# Tuning a nanobody against a FeoA family protein

The target is a FeoA family protein from *Dethiosulfovibrio*.

Target sequence: MQNSRSMSICPSGTKGLVLVIDGGNCMRNRLADMGVFPGALVEVLRNEGGPVLLKVGSGRLALGRQMAERIMIA

Starting nanobody, numbered sequentially along the chain: QVQLVESGGGLVQAGGSLKVSCAASGRTVSSFTMAWFRQAPGKEREFVSGIQRDGSTFYADSVKGRFTISRDNTKNTVSLQMDSLKPEDTAVYYCAATTIRYLGDFDPRDFDYWGQGTQVTVSS

A model of the two together, with the target as the first chain:
């Protein structure tokens, strides 16, 4: 079993796969539209108390902390 | 190269309305998340309203129901219609652009392009 942790505690530079999104269908669909879904590779670019900034594919995505708390990273 | 130029600021009586506009050059406004920020003297710059590339709109709680952000891809402008203005809305209003997509609060640190600002003054 791979170690996993909430995205909200991942420091800058973390690269990992999304394992689970603990939310309803609306949240999961909005995140999937932005490229965040189980199996997607993400990189945390900034996590310093404000929104979490990610690299997802060729783009960047800023997530509020409450949403980031619900995303588990391997 | 992207340049943003705000216009439409001025002096208005409390309860009145004003529209500020942001003209972009270099790239289309639809290729960015566009936002309005404002800064009153002695205060930090704060988010007012934003419009993402897909057209979805966002508003700070203090302006919801009073302000309306819109985008005109033909004129390459983003506008902010400000109704029911209050003295606390007095500030320099800045247009800003980023390629970052947002699910959550907007952070001025993530905006790469800024206009010079336009003054809005609401008298009591």

All structures and binding effects described here come from computation, and none has been measured.

## Along the target's R60 to A62 strand

The first candidate carries two replacements in the binder's CDR3 loop, T99S and Y102F. In the starting design, which serves as the initial reference, T99 hydrogen-bonds to the target's R60 and Y102 rests against the target's A62. The candidate is a better predicted binder and becomes the reference. S99 and F102 keep those same contacts, while the binder's L103 loses touch with the target's L61. Phenylalanine may suit the small, nonpolar A62, but the contacts do not explain the gain or show which replacement supplies it.

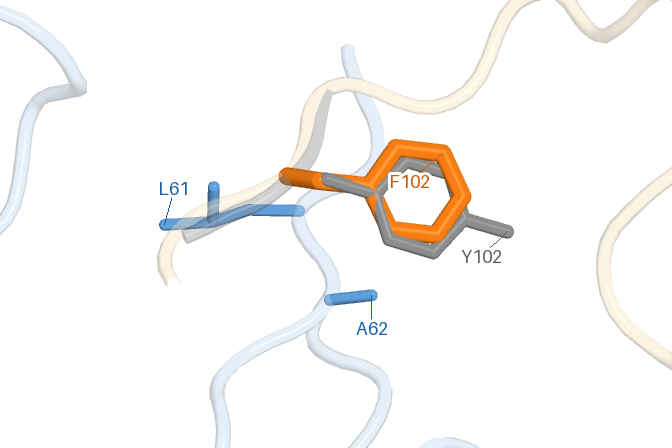
Y102F beside the target's L61 and A62, with the old side chain in gray, the new one in orange and target residues in blue. These views use one predicted model apiece and draw its polar contacts as dashes; the discussion ignores those that don't recur across predictions.

R101H changes a binder residue that lies against the target's M34 and hydrogen-bonds to its backbone. The main chain of R101 also pairs with that of the target's R60 and A62, as neighboring strands do in a sheet. This replacement is predicted to be deleterious. Histidine preserves the pairing and touches M34 and L61, but the hydrogen bond to M34 disappears, and the binder's L103 trades R30 for L61. Arginine's long reach and polar tip probably contribute something histidine cannot.

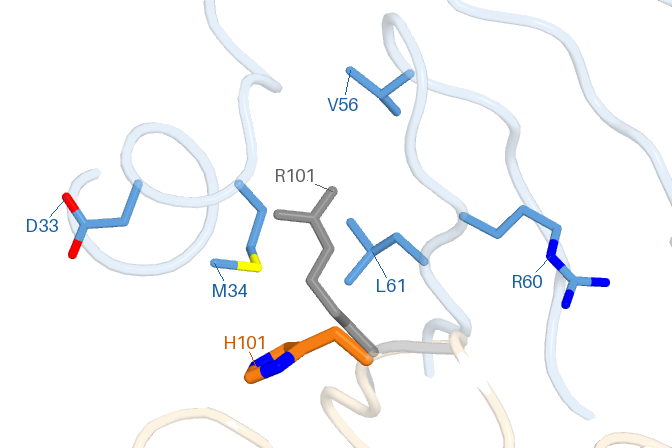
R101H with the target's D33, M34, R60 and L61.

## Near the target's G64 and R46

G104S and R109K come together. The binder's G104 only grazes the target's G64, and its R109 sits close to the target's R46, another positive charge. The result is a far poorer predicted binder, with no reliable bound arrangement to inspect. Glycine permits backbone angles that other residues resist, so serine may strain the loop, although lysine could also be responsible.

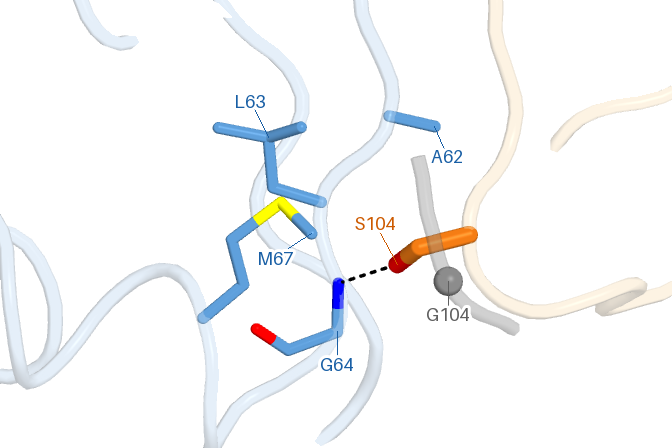
G104S near the target's A62, L63, G64 and M67.

The next candidate combines R109D with D110Q. In the reference, the binder's R109 and D110 both lie by the target's R46, the first as a like charge and the second in a salt bridge. The pair is predicted to be strongly deleterious, and the binder's placement becomes uncertain. Neutral glutamine cannot form that salt bridge, and a new acid next door apparently does not compensate.

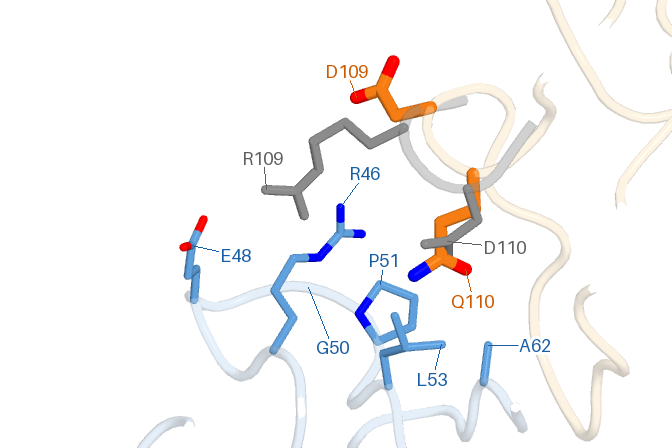
R109D and D110Q with the target's R46, E48, P51 and L53.

## The nonpolar patches and the target's P51

R101D and L103M alter both binder residues that contact the target's M34. R101 pairs with the target strand, while L103 nestles among R30, L31, M34, L63 and M67 and makes backbone hydrogen bonds to A62 and G64. This candidate is a much poorer predicted binder, without a dependable pose. Aspartate brings a negative charge near the target's D33, and methionine is more flexible than leucine. Either could be costly.

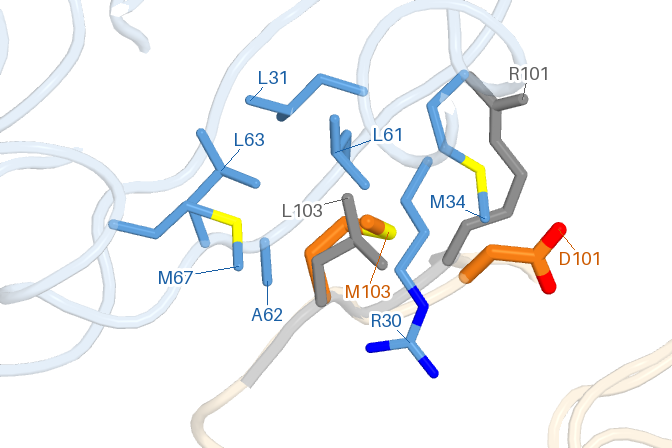
R101D and L103M overlaid on the reference pose, with the target's R30, L31, M34, L63 and M67.

D105P replaces a binder aspartate that makes only glancing contact with the target's P51 and G64. The replacement is predicted to be beneficial, and the reference now includes it. P105 packs against P51, and the binder's L103 regains the target's L61. A nonpolar ring is a natural partner for another proline, and its restricted backbone may also help hold CDR3 in shape.

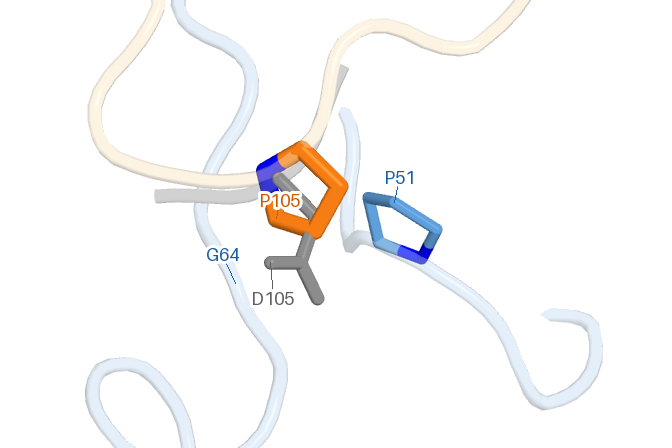
D105P beside the target's P51 and G64.

I100G removes the binder side chain that covers the target's L53, R60, L61 and A62. The candidate is a far poorer predicted binder, and no trustworthy complex emerges. Glycine offers nothing to bury against this surface and loosens the backbone just before the strand pairing. Because the replacement is made alone, it is good evidence that position 100 needs a side chain.

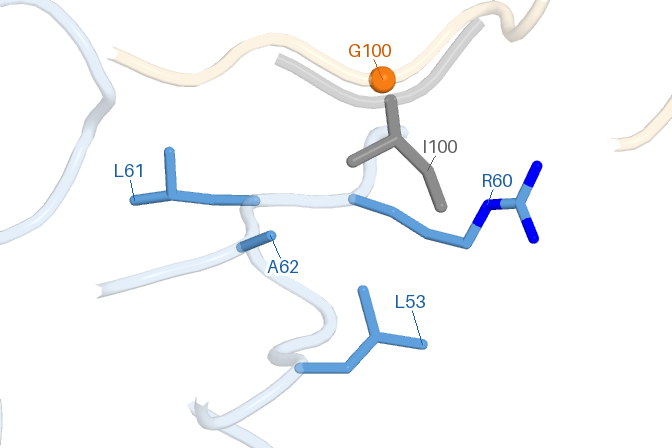
I100G overlaid on the reference pose, with the target's L53, R60, L61 and A62.

L103V shortens the binder leucine that sits among the target's R30, L31, M34, L61, L63 and M67. Its effect is predicted to be deleterious. Valine retains the backbone hydrogen bonds and still touches M34, L63 and M67, but no longer reaches R30, L31 or L61. The binder's P105 and R109 also lose their packing against P51 and R46, respectively. Being nonpolar seems insufficient here, since the side chain also has to fill the space between the target's helices and strand.

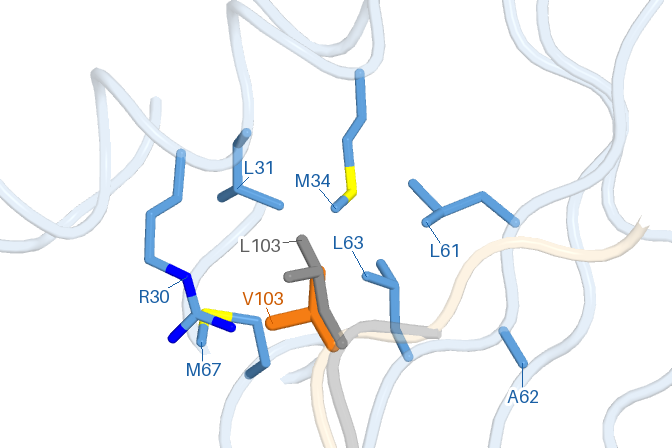
L103V among the target's R30, L31, M34, L61, L63 and M67.

I100L and F102L put leucine at two binder positions, where I100 lies across the target's L53 and R60 to A62, and F102 rests on A62. Together they are predicted to be highly deleterious, leaving no convincing pose. Leucine branches farther from the backbone than isoleucine and lacks phenylalanine's flat ring. Shape may therefore matter at one or both sites.

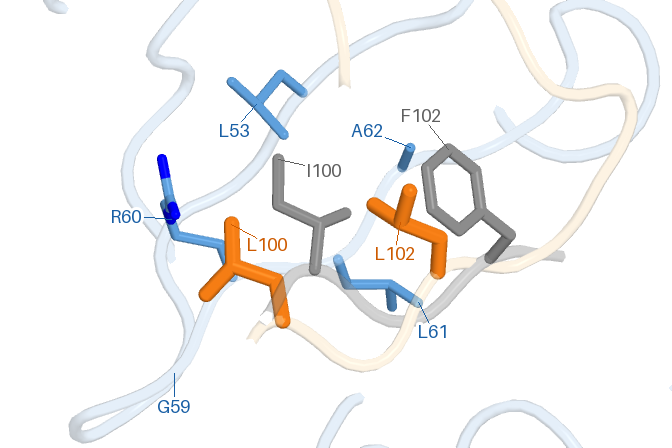
I100L and F102L overlaid on the reference pose, with the target's L53, R60, L61 and A62.

Another candidate pairs G104D with P105I. The binder's G104 lightly brushes the target's A62 and G64, and P105 lies against P51. This is a much poorer predicted binder. D104 now hydrogen-bonds to the backbone of A62 and G64 and presses against L63 and M67, while I105 touches P51 and G64. The backbone bond from the binder's R101 to A62 gives way to one from F102, which also takes over the contact with M34. The loop appears to have slipped along the target strand, placing an acid on nonpolar surface. New contacts can thus signal a disturbed fit.

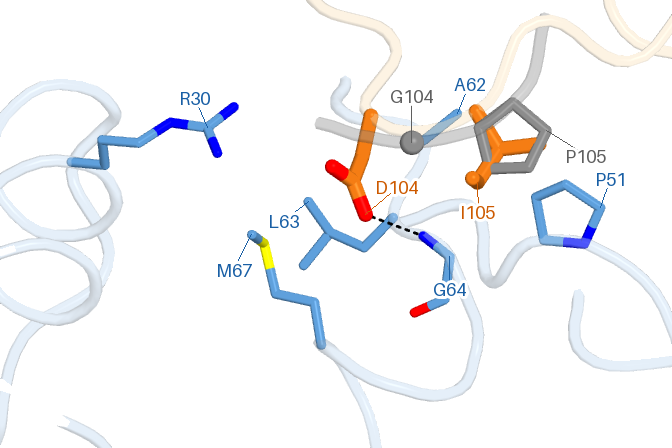
G104D and P105I with the target's P51, A62, L63, G64 and M67.

S99L replaces the binder serine that hydrogen-bonds to the target's R60. The change is predicted to be neutral, so the reference keeps serine. Leucine cannot make that side-chain bond and hardly touches R60, which suggests that the bond contributes little.

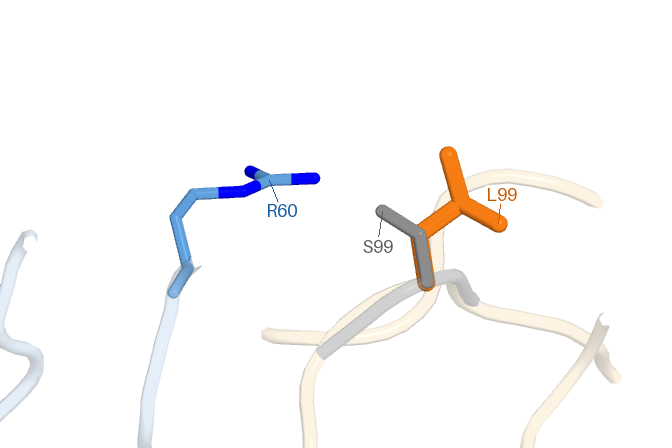
S99L beside the target's R60.

L103F and P105F introduce aromatic rings where the binder's L103 fills the patch around the target's M34 and L63 and its P105 meets P51. The outcome is a far poorer predicted binder whose position on the target is unresolved. Phenylalanine may be too bulky at 103, and replacing proline gives up a backbone restraint. The two effects cannot be separated here.

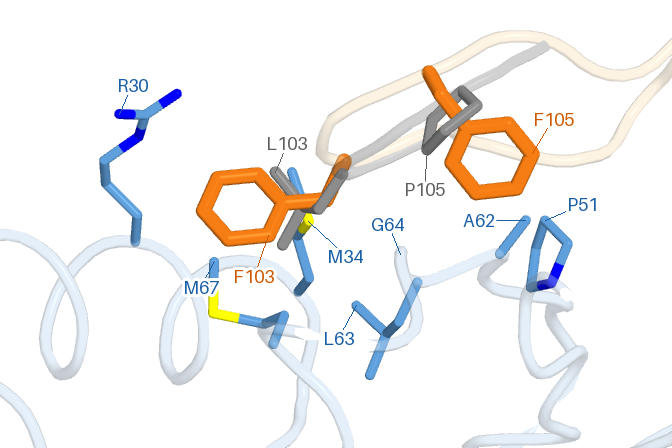
L103F and P105F with the target's M34, P51, L63 and M67.

## The target's R46 and E48

R109D is now tried alone. In the current reference, the binder's R109 packs against the target's R46 despite their like charges and forms a salt bridge with E48. The replacement is predicted to be deleterious. D109 makes no consistent contact with the target, probably because it is short and E48 repels it. The penalty is smaller than when D110Q accompanied it, hinting that D110 matters too, although the reference has since changed.

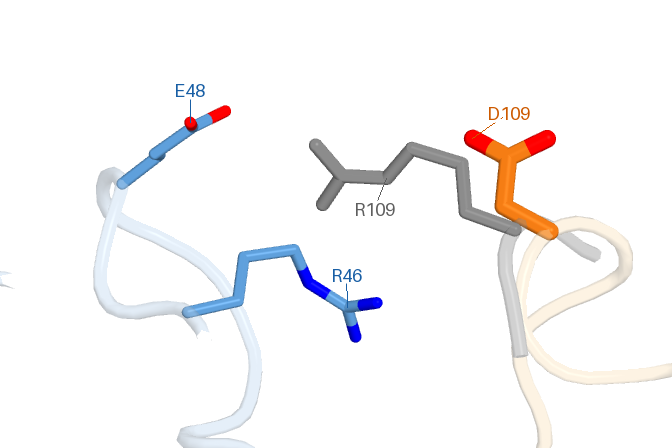
R109D near the target's R46 and E48.

R109Y puts an uncharged ring in place of the same binder arginine, between the target's R46 and E48. The candidate is a poorer predicted binder. Tyrosine still lies against R46 but cannot form the salt bridge. Both single replacements lose that link to E48, suggesting that it outweighs any repulsion from R46.

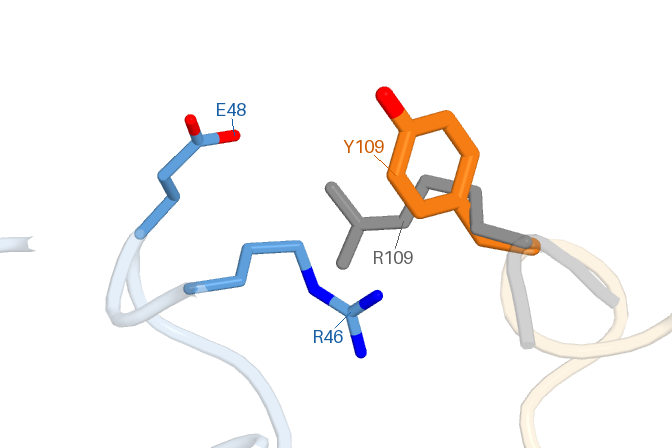
R109Y near the target's R46 and E48.

## The target strand and its margins

T98Y and G104S change binder residues at the fringe of the interface, where T98 skims the target's R60 and G104 skims A62 and G64. The combination is predicted to be strongly deleterious and yields no reliable pose. Residues that make little contact may still shape the loop. G104S has now appeared in two far poorer predicted binders, which makes it a suspect, though tyrosine's bulk could also be the cause.

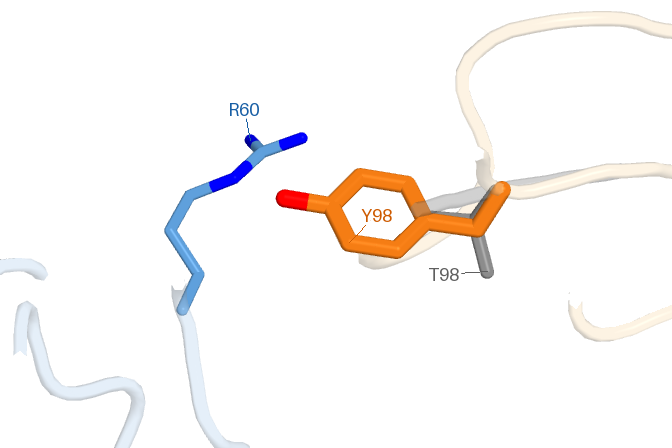
T98Y overlaid on the reference pose, beside the target's R60.

S99T and I100V restore the binder's original threonine and trim its neighbor. In the reference, S99 hydrogen-bonds to the target's R60, and I100 covers L53 and R60 to A62. This candidate is a better predicted binder and takes over as the reference. T99 and V100 contact the same target residues as before, so the contacts offer no explanation. Both side chains branch next to the backbone, which favors an extended strand, and valine may fit more comfortably. Neither can be credited alone.

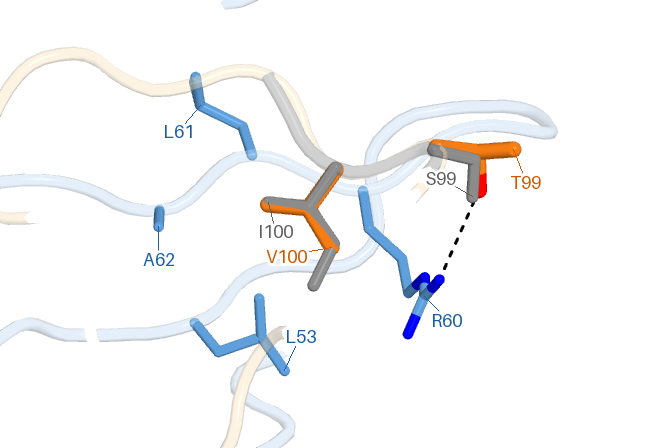
S99T and I100V with the target's L53, R60, L61 and A62.

T98E and G104N revisit the binder's light contacts, T98 with the target's R60 and G104 with A62 and G64. They are predicted to be highly deleterious, and the bound arrangement is uncertain. Glutamate might have been expected to attract R60, but no benefit is evident. Every candidate that replaces G104 has fared much worse, consistent with a need for glycine, though each carries a second replacement.

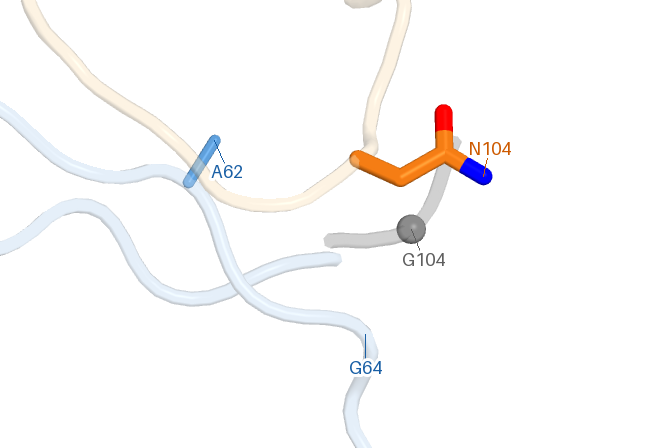
G104N overlaid on the reference pose, near the target's A62 and G64.

R101L substitutes a nonpolar side chain for the binder arginine that lies against the target's M34 and pairs with the backbone of R60 and A62. The result is a poorer predicted binder. Leucine keeps all these contacts, so they do not account for the decline. As with histidine, the loss of arginine's length or charge may matter, perhaps because the target's acidic D33 is nearby.

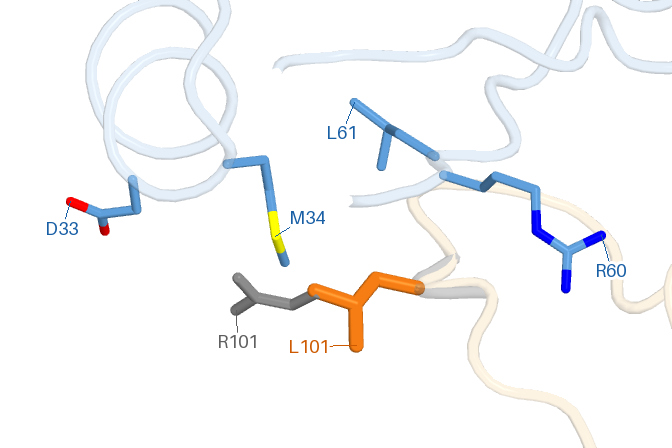
R101L with the target's D33, M34, R60 and L61.

R101V is combined with D107F. The binder's R101 again contacts the target's M34, R60 and A62, whereas D107, which formed a salt bridge with R46 in the starting design, now only brushes R46 and P51. The pair is predicted to be strongly deleterious. V101 keeps the strand pairing and touches M34 and L61, and F107 packs against P51, but the binder's L103 loses M34. Removing arginine probably contributes, as before, and phenylalanine may add to the cost.

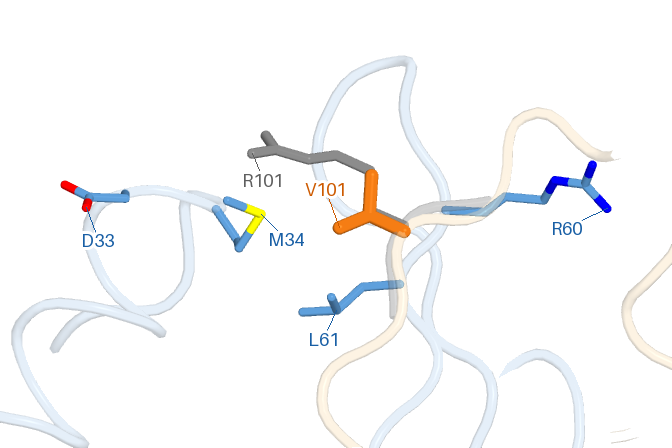
R101V with the target's D33, M34, R60 and L61.

## What the target wants from a binder

The best design carries I100V, Y102F and D105P, with position 99 back at threonine. It is a far better predicted binder than the starting design, and its interface is modelled with confidence.

Final sequence: QVQLVESGGGLVQAGGSLKVSCAASGRTVSSFTMAWFRQAPGKEREFVSGIQRDGSTFYADSVKGRFTISRDNTKNTVSLQMDSLKPEDTAVYYCAATTVRFLGPFDPRDFDYWGQGTQVTVSS

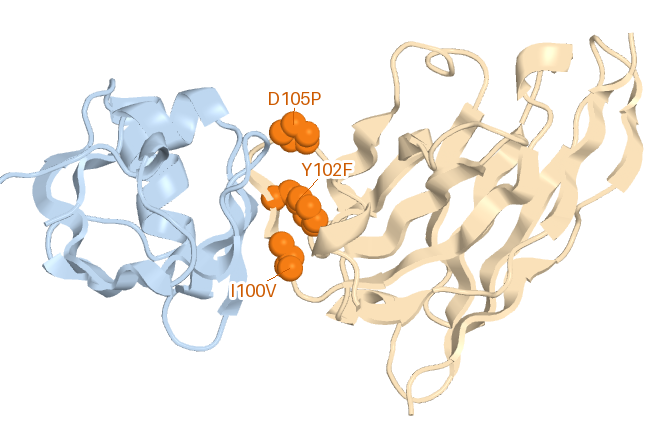
The whole final complex, with the target in pale blue, the binder in pale orange and side chains that differ from the start as orange spheres.

The predictions favor a CDR3 whose backbone, at positions 101 and 103, pairs with the target's R60, A62 and G64. Side chains must then fit on either side of this pairing. Position 100 suits a branched nonpolar residue, valine in the best design, over the target's L53. Position 103 suits leucine, which reaches across the patch around L31, M34, L63 and M67. Phenylalanine at 102 is compatible with the target's A62, and proline at 105 is favored against P51.

Among charged residues, the predictions favor arginine at 101, near M34, and at 109, opposite E48. The binder's D110 and D112 form salt bridges with R46 and R60 and seem worth keeping, although D110 is never replaced alone and D112 is untested. Position 99 appears tolerant.

The changes to avoid are removing the side chain at 100, shortening the one at 103 and giving up either arginine. On evidence from paired replacements only, it also seems prudent to keep glycine at 104 and threonine at 98, and to avoid aromatic bulk at 103 and 105.